Variants of a nanobody against UPF0102 protein B6I35_08590

The target was UPF0102 protein B6I35_08590, from Chloroflexota.

Target sequence: MSKSRKGLGRLGEELAARKLEAMGYHIHERNWRCPLGEVDIVAKDGDVLAFVEVKTRRGRQFGTPEEAITPAKQTKLIDLAATYVQENDWPGDWRIDVAAVELTSGGKLLRLNIIKNAVGEC

Starting nanobody, numbered sequentially along its chain: EVQLVESGGGLVQPGRSLTLSCAASGFPVSENLMGWYRQAPGKQRELVAAIIDGVTVYADSVKGRFTISRDNAKNSIYLQMNSLRPEDTALYYCAALVFTPDPDYEYWGQGTQVTVSS

A model of the two together, with the target as the first chain:
Amino acid sequence: MSKSRKGLGRLGEELAARKLEAMGYHIHERNWRCPLGEVDIVAKDGDVLAFVEVKTRRGRQFGTPEEAITPAKQTKLIDLAATYVQENDWPGDWRIDVAAVELTSGGKLLRLNIIKNAVGEC
Amino acid sequence: EVQLVESGGGLVQPGRSLTLSCAASGFPVSENLMGWYRQAPGKQRELVAAIIDGVTVYADSVKGRFTISRDNAKNSIYLQMNSLRPEDTALYYCAALVFTPDPDYEYWGQGTQVTVSS
């Protein structure tokens, strides 16, 4: 990955965390890792444990960050969340959210959207 | 009331340095996205640098020459501009995104002029 993408990704994660806190989430983990992979943010939204995937880009490009989550990535996120839930004996509900972050190139500073329950069974 | 007050602009020779300041009131700079944008005549406003929680990004055209920083005690941000070039000539704006549950609020200063010429 390019260094500009890595730096942008770090900024996106900080922005997502601040927005989640402003929305009343309590951050439990950042960049939580296990043998299966990594979860960007683990946070509690009331009684629900949210596993948040952060998608960041610069400018308005073809497609949206939410639409870029492949079925393989969705399955990976579910497996990671289940692993976390089991390891921490979480007794409540959980879900997967997406934080879509876009740094615009024009007169608007930022577009940031939290999509609750973006992955999983309905 | 939210206010952003820029200062430090001026006329400088190419190759010299200048420091811009932005004093914020009405919200803490430490908890929100802060940034510097610039607009040259006839061009679109563009991001120069942004900072949140110590994480920074820069436009490619200023990387290595400009540094954004934050002073939480003075509730201010700064832009250190080194090795200035004529193409850096622009009106420089301080900007903030203040997070709330809904909506987020975007604030802009009035701008400070930087002119780089012989």

Every structure and every effect on binding described here was predicted by a computational model, and none was measured.

1. Phe99→Trp, in the nanobody's CDR3, made binding far less likely, by the model, than for the starting design, which served as the reference. Phe99 had rested against target Leu15, Arg18, Lys19 and Leu110, bridging a helix and a loop. The model could not place the variant reliably, so its contacts are unknown, but the larger indole ring may not have fitted between these residues.

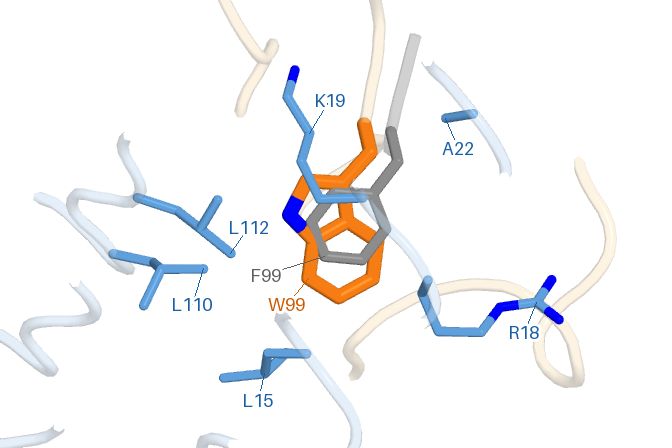
Phe99→Trp overlaid on the reference pose, with the old side chain gray, the new one orange and target residues, including Leu15, Arg18, Lys19 and Leu110, blue. Throughout, dashed lines are the polar contacts of just the one model drawn; only those that persist from model to model count as bonds in the text.

2. With Tyr58→Val in CDR2, the predicted likelihood of binding stayed about the same, and the reference was kept. The tyrosine had only grazed the target's Arg58, and the valine made no consistent contact. The aromatic ring apparently contributed little to the interface.

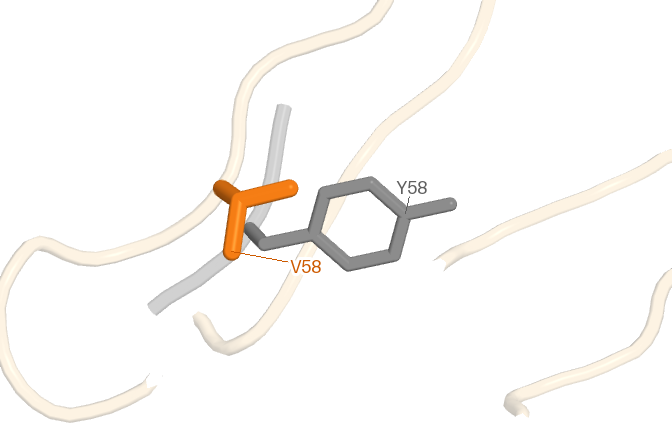
Tyr58→Val, with no target residue near enough to be drawn.

3. The Phe99→Asp variant was far less likely to bind, by the model, and was dropped. It lacked the ring that had covered target Leu15 and Leu110, and no dependable binding arrangement emerged. Aspartate might seem a good partner for target Arg18 and Lys19, but losing nonpolar surface and putting a charge beside two leucines probably outweighed any attraction.

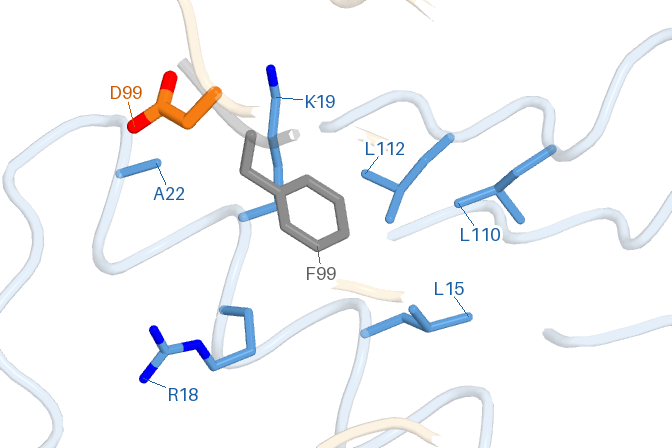
Phe99→Asp on the reference pose, near target Leu15, Arg18, Lys19 and Leu110.

4. Ile52→Lys in CDR2 came with Pro101→Leu in CDR3, and the model judged the pair far less likely to bind. Ile52 had lain against Glu14, Leu15 and Arg18 of the target helix, while Pro101 had brushed target Lys19, Ala22 and Met23. The variant's position on the target was uncertain. Lysine could have suited Glu14 yet been unwelcome beside Leu15 and Arg18, although this variant alone could not separate the two changes.

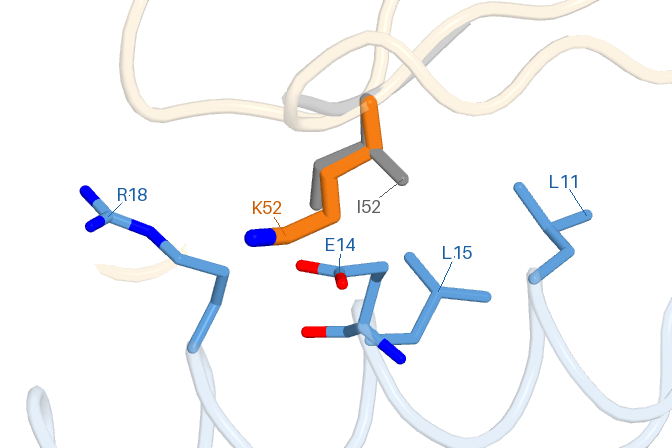
Ile52→Lys on the reference pose, with target Leu11, Glu14, Leu15 and Arg18.

5. Asp53→Pro in CDR2 left the nanobody about as likely to bind, by the model, and was not retained. Asp53 had sat close to another negative charge, target Glu14. Proline removed that pairing but hardly reached Glu14, and the nanobody's Phe99 picked up a contact with target Leu112. Any relief from repulsion seems to have been small, or offset by proline's constraint on the backbone.

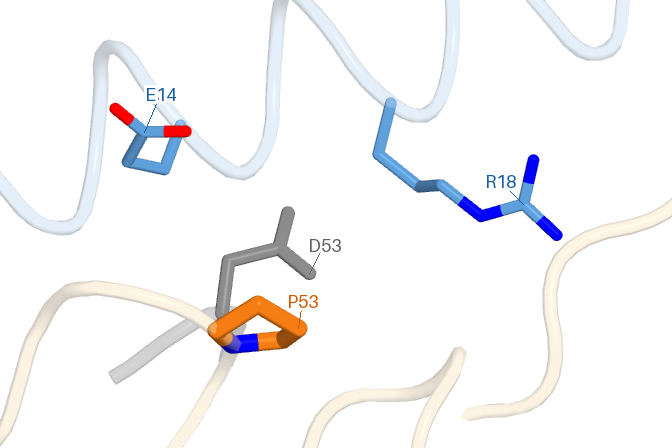
Asp53→Pro beside target Glu14 and Arg18.

6. Combining Tyr58→Asp with Pro101→Ile made predicted binding far less likely. Both original residues had met the target only lightly, and the variant yielded no trustworthy complex, so the contacts do not explain the size of the loss. Since valine had been tolerated at position 58, the new charge or the replacement of the CDR3 proline is a more plausible cause than removal of the tyrosine ring.

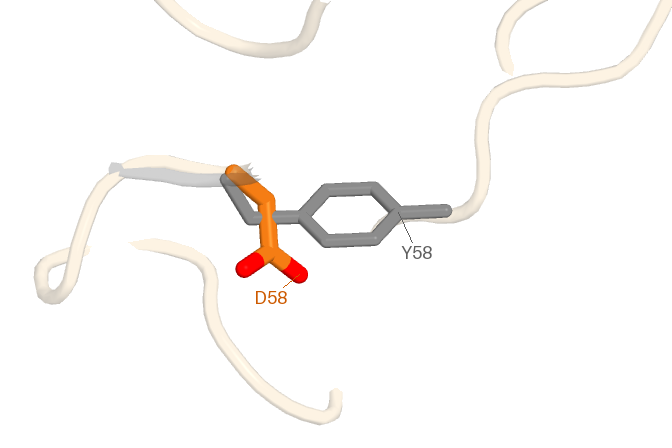
Tyr58→Asp on the reference pose, with no target residue within drawing range.

7. By the model, Ala95→Arg at the base of CDR3 left the nanobody less likely to bind. The alanine had just reached Leu109 in the target loop, and the arginine variant could not be placed with confidence. A long, charged side chain may be hard to accommodate so near a leucine that the nanobody's Leu33, Tyr37 and Glu106 already surrounded.

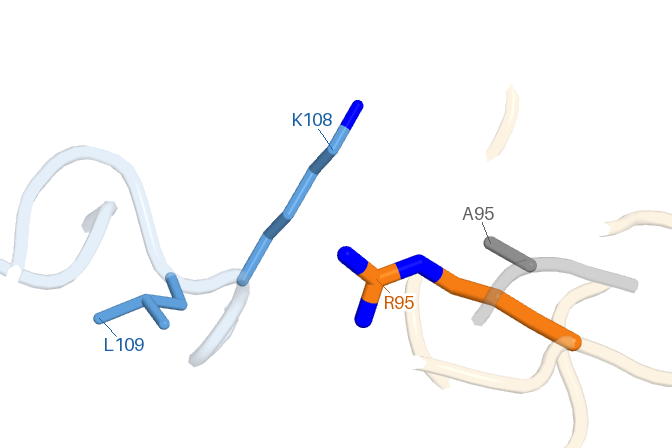
Ala95→Arg near target Lys108 and Leu109.

8. Pro101→Leu on its own lowered the modelled likelihood of binding. Proline's light contacts with target Lys19, Ala22 and Met23 gave way to an uncertain complex. Its value may lie in shaping CDR3, because its ring restricts the backbone in a way leucine cannot. The loss was smaller than in variant 4, suggesting that Ile52→Lys had done additional harm there.

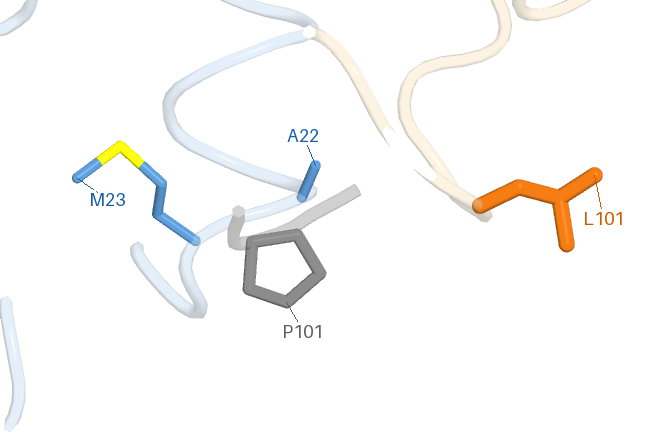
Pro101→Leu on the reference pose, next to target Ala22 and Met23.

9. A variant carrying Leu97→Gln and Phe99→Trp, both in CDR3, was far less likely to bind in the model's estimate. Leu97 and Phe99 had both leaned on target Leu110, with Phe99 also reaching the helix, and no reliable contacts could be assigned to their replacements. Tryptophan alone had already caused a large loss, so the result says little about the polar glutamine.

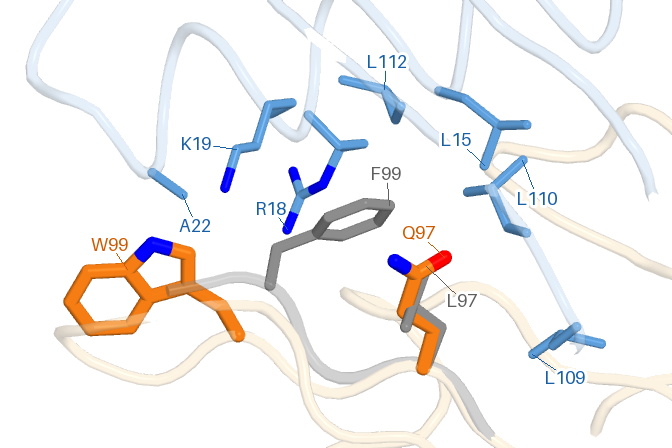
Leu97→Gln and Phe99→Trp on the reference pose, with target Leu15, Arg18, Lys19, Leu109 and Leu110.

10. Glu106→Tyr in CDR3 made no clear difference to the predicted chance of binding, so the reference stood. Glutamate had lain against target Lys108 and Leu109 and hydrogen-bonded to the Leu109 backbone. Tyrosine kept the contact with Leu109 and bonded to the backbone of target Leu110 instead. One way of holding the loop appears to have replaced another of similar worth.

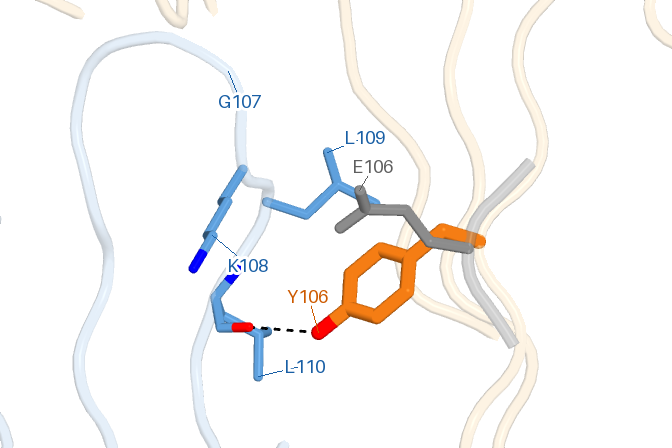
Glu106→Tyr alongside target Gly107, Lys108, Leu109 and Leu110.

11. Together, Glu31→Trp and Leu33→Trp in CDR1 made the nanobody less likely to bind, by the model. The backbone of Glu31 had hydrogen-bonded to target Arg18, and Leu33 had fitted between target Leu15 and Leu109. The variant had no well-defined placement. Crowding where Leu33 bridged helix and loop is a reasonable guess, but neither change was tested alone.

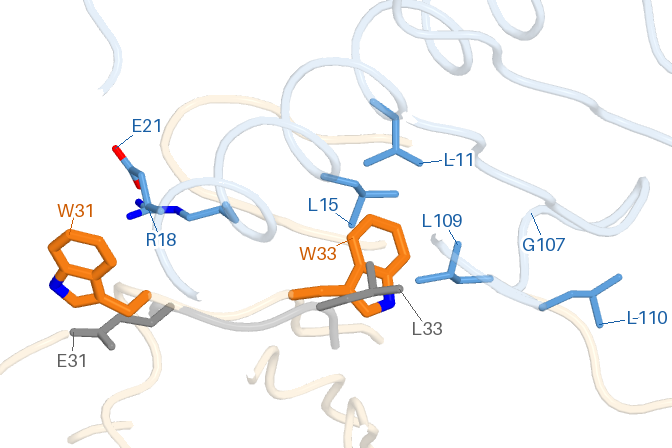
Glu31→Trp and Leu33→Trp among target residues including Leu11, Leu15, Arg18 and Leu109.

12. Glu31→Gly in CDR1 came with Phe99→Ile in CDR3, and the model judged the pair more likely to bind. This variant became the reference. Gly31 only skimmed target Arg18, without the earlier backbone hydrogen bond. Ile99 stayed against target Arg18 and Lys19 but gave up Leu15 and Leu110, while the nanobody's Pro101 settled onto target Ala22. A compact nonpolar residue at 99, unlike tryptophan or aspartate, may have let CDR3 sit better on the helix. Glycine's flexibility or the loss of a charge could also have helped, so the credit belongs to the pair.

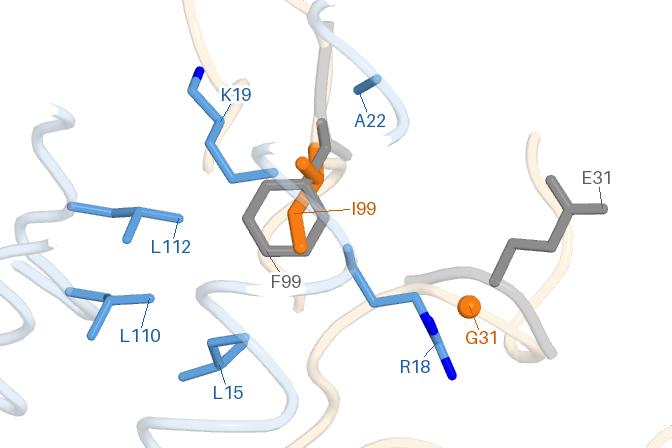
Glu31→Gly and Phe99→Ile, with target residues including Leu15, Arg18, Lys19 and Ala22.

13. The Glu106→Ile variant was about as likely to bind as the new reference, by the model, and was set aside. Isoleucine still touched target Leu109, but its side chain could not hydrogen-bond to that residue's backbone. The nanobody's framework Trp108 also lost its contact with Leu109. As with tyrosine, covering the leucine seemed to matter more than keeping that particular bond.

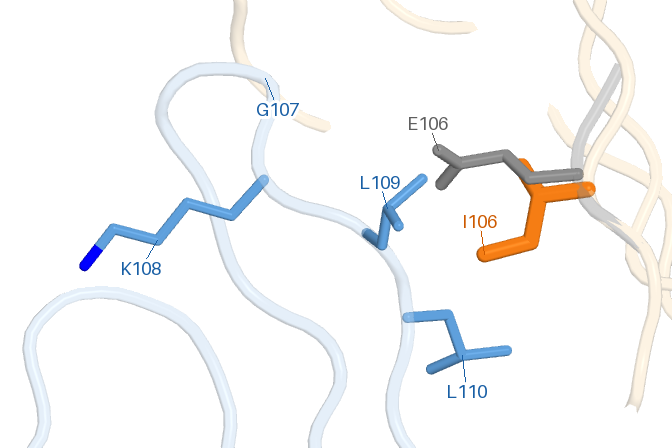
Glu106→Ile alongside target Gly107, Lys108, Leu109 and Leu110.

14. After Ala96→Asp in CDR3, predicted binding was far less likely. Alanine had made only a glancing contact with target Leu109, and the model found no convincing arrangement for the variant. So small a contact hardly explains the loss. A charge at the base of CDR3 may have been poorly solvated or disturbed the loop's support.

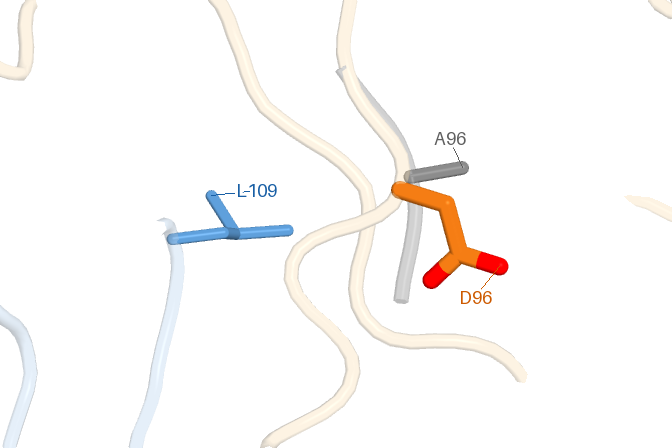
Ala96→Asp on the reference pose, near target Leu109.

15. Asp102→Gly in CDR3 raised the modelled likelihood of binding and was carried into the reference. Aspartate had scarcely met target Lys19, whereas the glycine backbone formed a hydrogen bond to it. Elsewhere on the nanobody, Pro101 lost its backbone bond to Lys19 and Trp108 lost its contact with target Leu109. Glycine permits backbone angles that other residues resist, which may have let the loop meet the lysine with less strain.

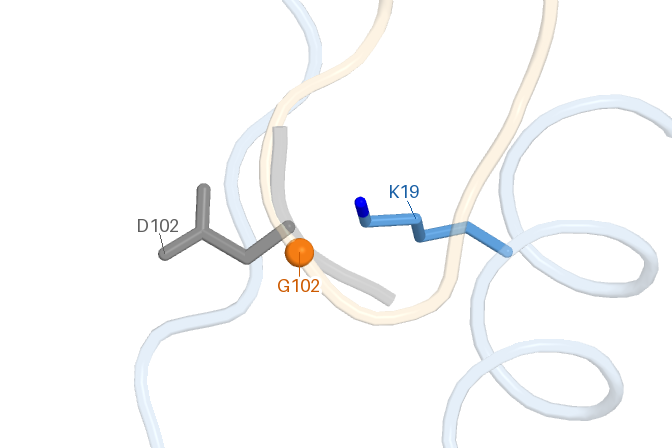
Asp102→Gly beside target Lys19.

16. Val55→Thr in CDR2 and Leu97→Val in CDR3 together left the computed chance of binding about where it was, and neither was kept. Thr55 retained valine's contacts with target Arg10 and Leu11 but not Glu14. Val97 reached target Leu109 as well as Leu110, and the nanobody's Trp108 regained Leu109. These modest changes may each have been neutral, or their effects may have cancelled.

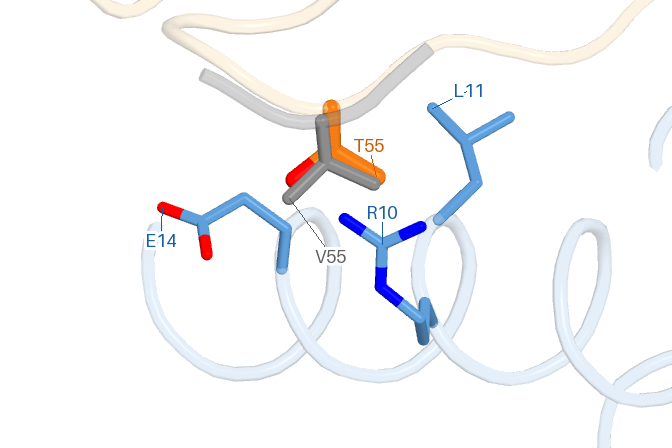
Val55→Thr with target Arg10, Leu11 and Glu14.

17. With Asp53→Arg in CDR2, the nanobody was more likely to bind, by the model, and the variant became the reference. Asp53 had by now formed a salt bridge with target Arg18 while remaining near the like-charged Glu14. Arginine lay along both residues and formed salt bridges with target Glu14 and Glu21. Its reach to these acids apparently outweighed its closeness to the positive target Arg18 and Arg30. Removing the charge with proline had made no clear difference in the starting design, which suggests that the new interactions were what counted.

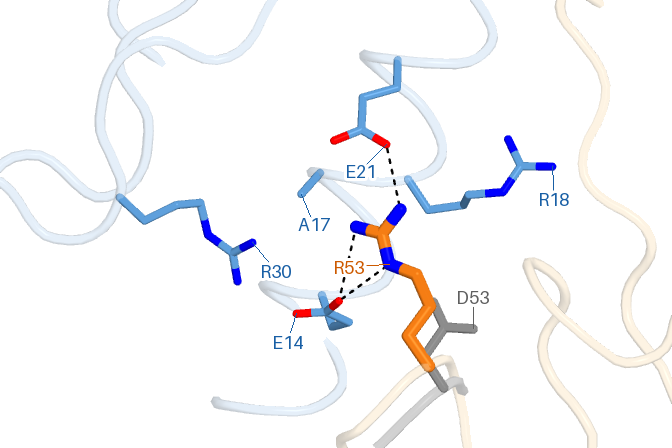
Asp53→Arg among target Glu14, Ala17, Arg18, Glu21 and Arg30.

The best design overall was variant 17, carrying Glu31→Gly, Asp53→Arg, Phe99→Ile and Asp102→Gly. By the model, it was far more likely to bind than the starting nanobody, and its interface was predicted with confidence.

Final sequence: EVQLVESGGGLVQPGRSLTLSCAASGFPVSGNLMGWYRQAPGKQRELVAAIIRGVTVYADSVKGRFTISRDNAKNSIYLQMNSLRPEDTALYYCAALVITPGPDYEYWGQGTQVTVSS

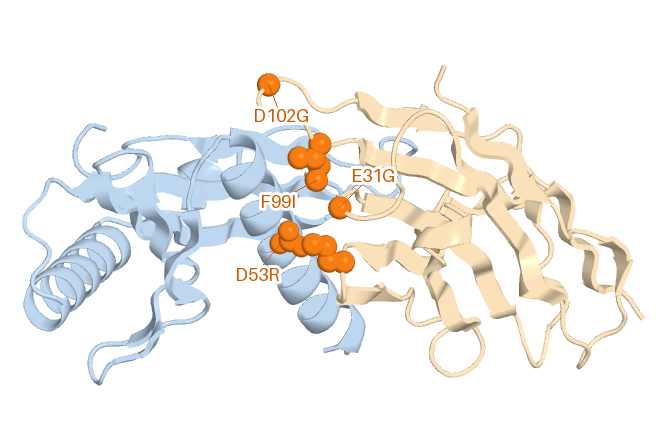
The whole final complex, with the target pale blue, the nanobody pale orange and the side chains that differ from the start as orange spheres.

For this target, the predictions favored a binder that covers two groups of leucines with nonpolar side chains. Nanobody Ile52, Val55 and Val57 met the helix around target Leu11 and Leu15. Nanobody Tyr37, Leu97 and Trp108 met the loop at target Leu109, with Leu97 also reaching Leu110, and Leu33 spanned both groups. Binder position 106 accepted glutamate, tyrosine or isoleucine, all of which touched Leu109.

Around that core, the predictions favored a long, positive side chain at binder position 53, facing target Glu14 and Glu21. Target Lys19 was held by the nanobody's Asp104 through a salt bridge and by the backbones of Thr100 and Gly102. Proline was preferred at 101 and glycine at 102. Isoleucine at 99 was favored in combination with glycine at 31, whose backbone bonded to target Arg18 in the final complex.

The changes to avoid, by the model, were tryptophan or aspartate at binder position 99, leucine at 101, and the charged residues tried in place of Ala95 and Ala96. Lysine at 52, tryptophans at 31 and 33, and aspartate at 58 with isoleucine at 101 also looked unfavorable, although that evidence came only from paired changes.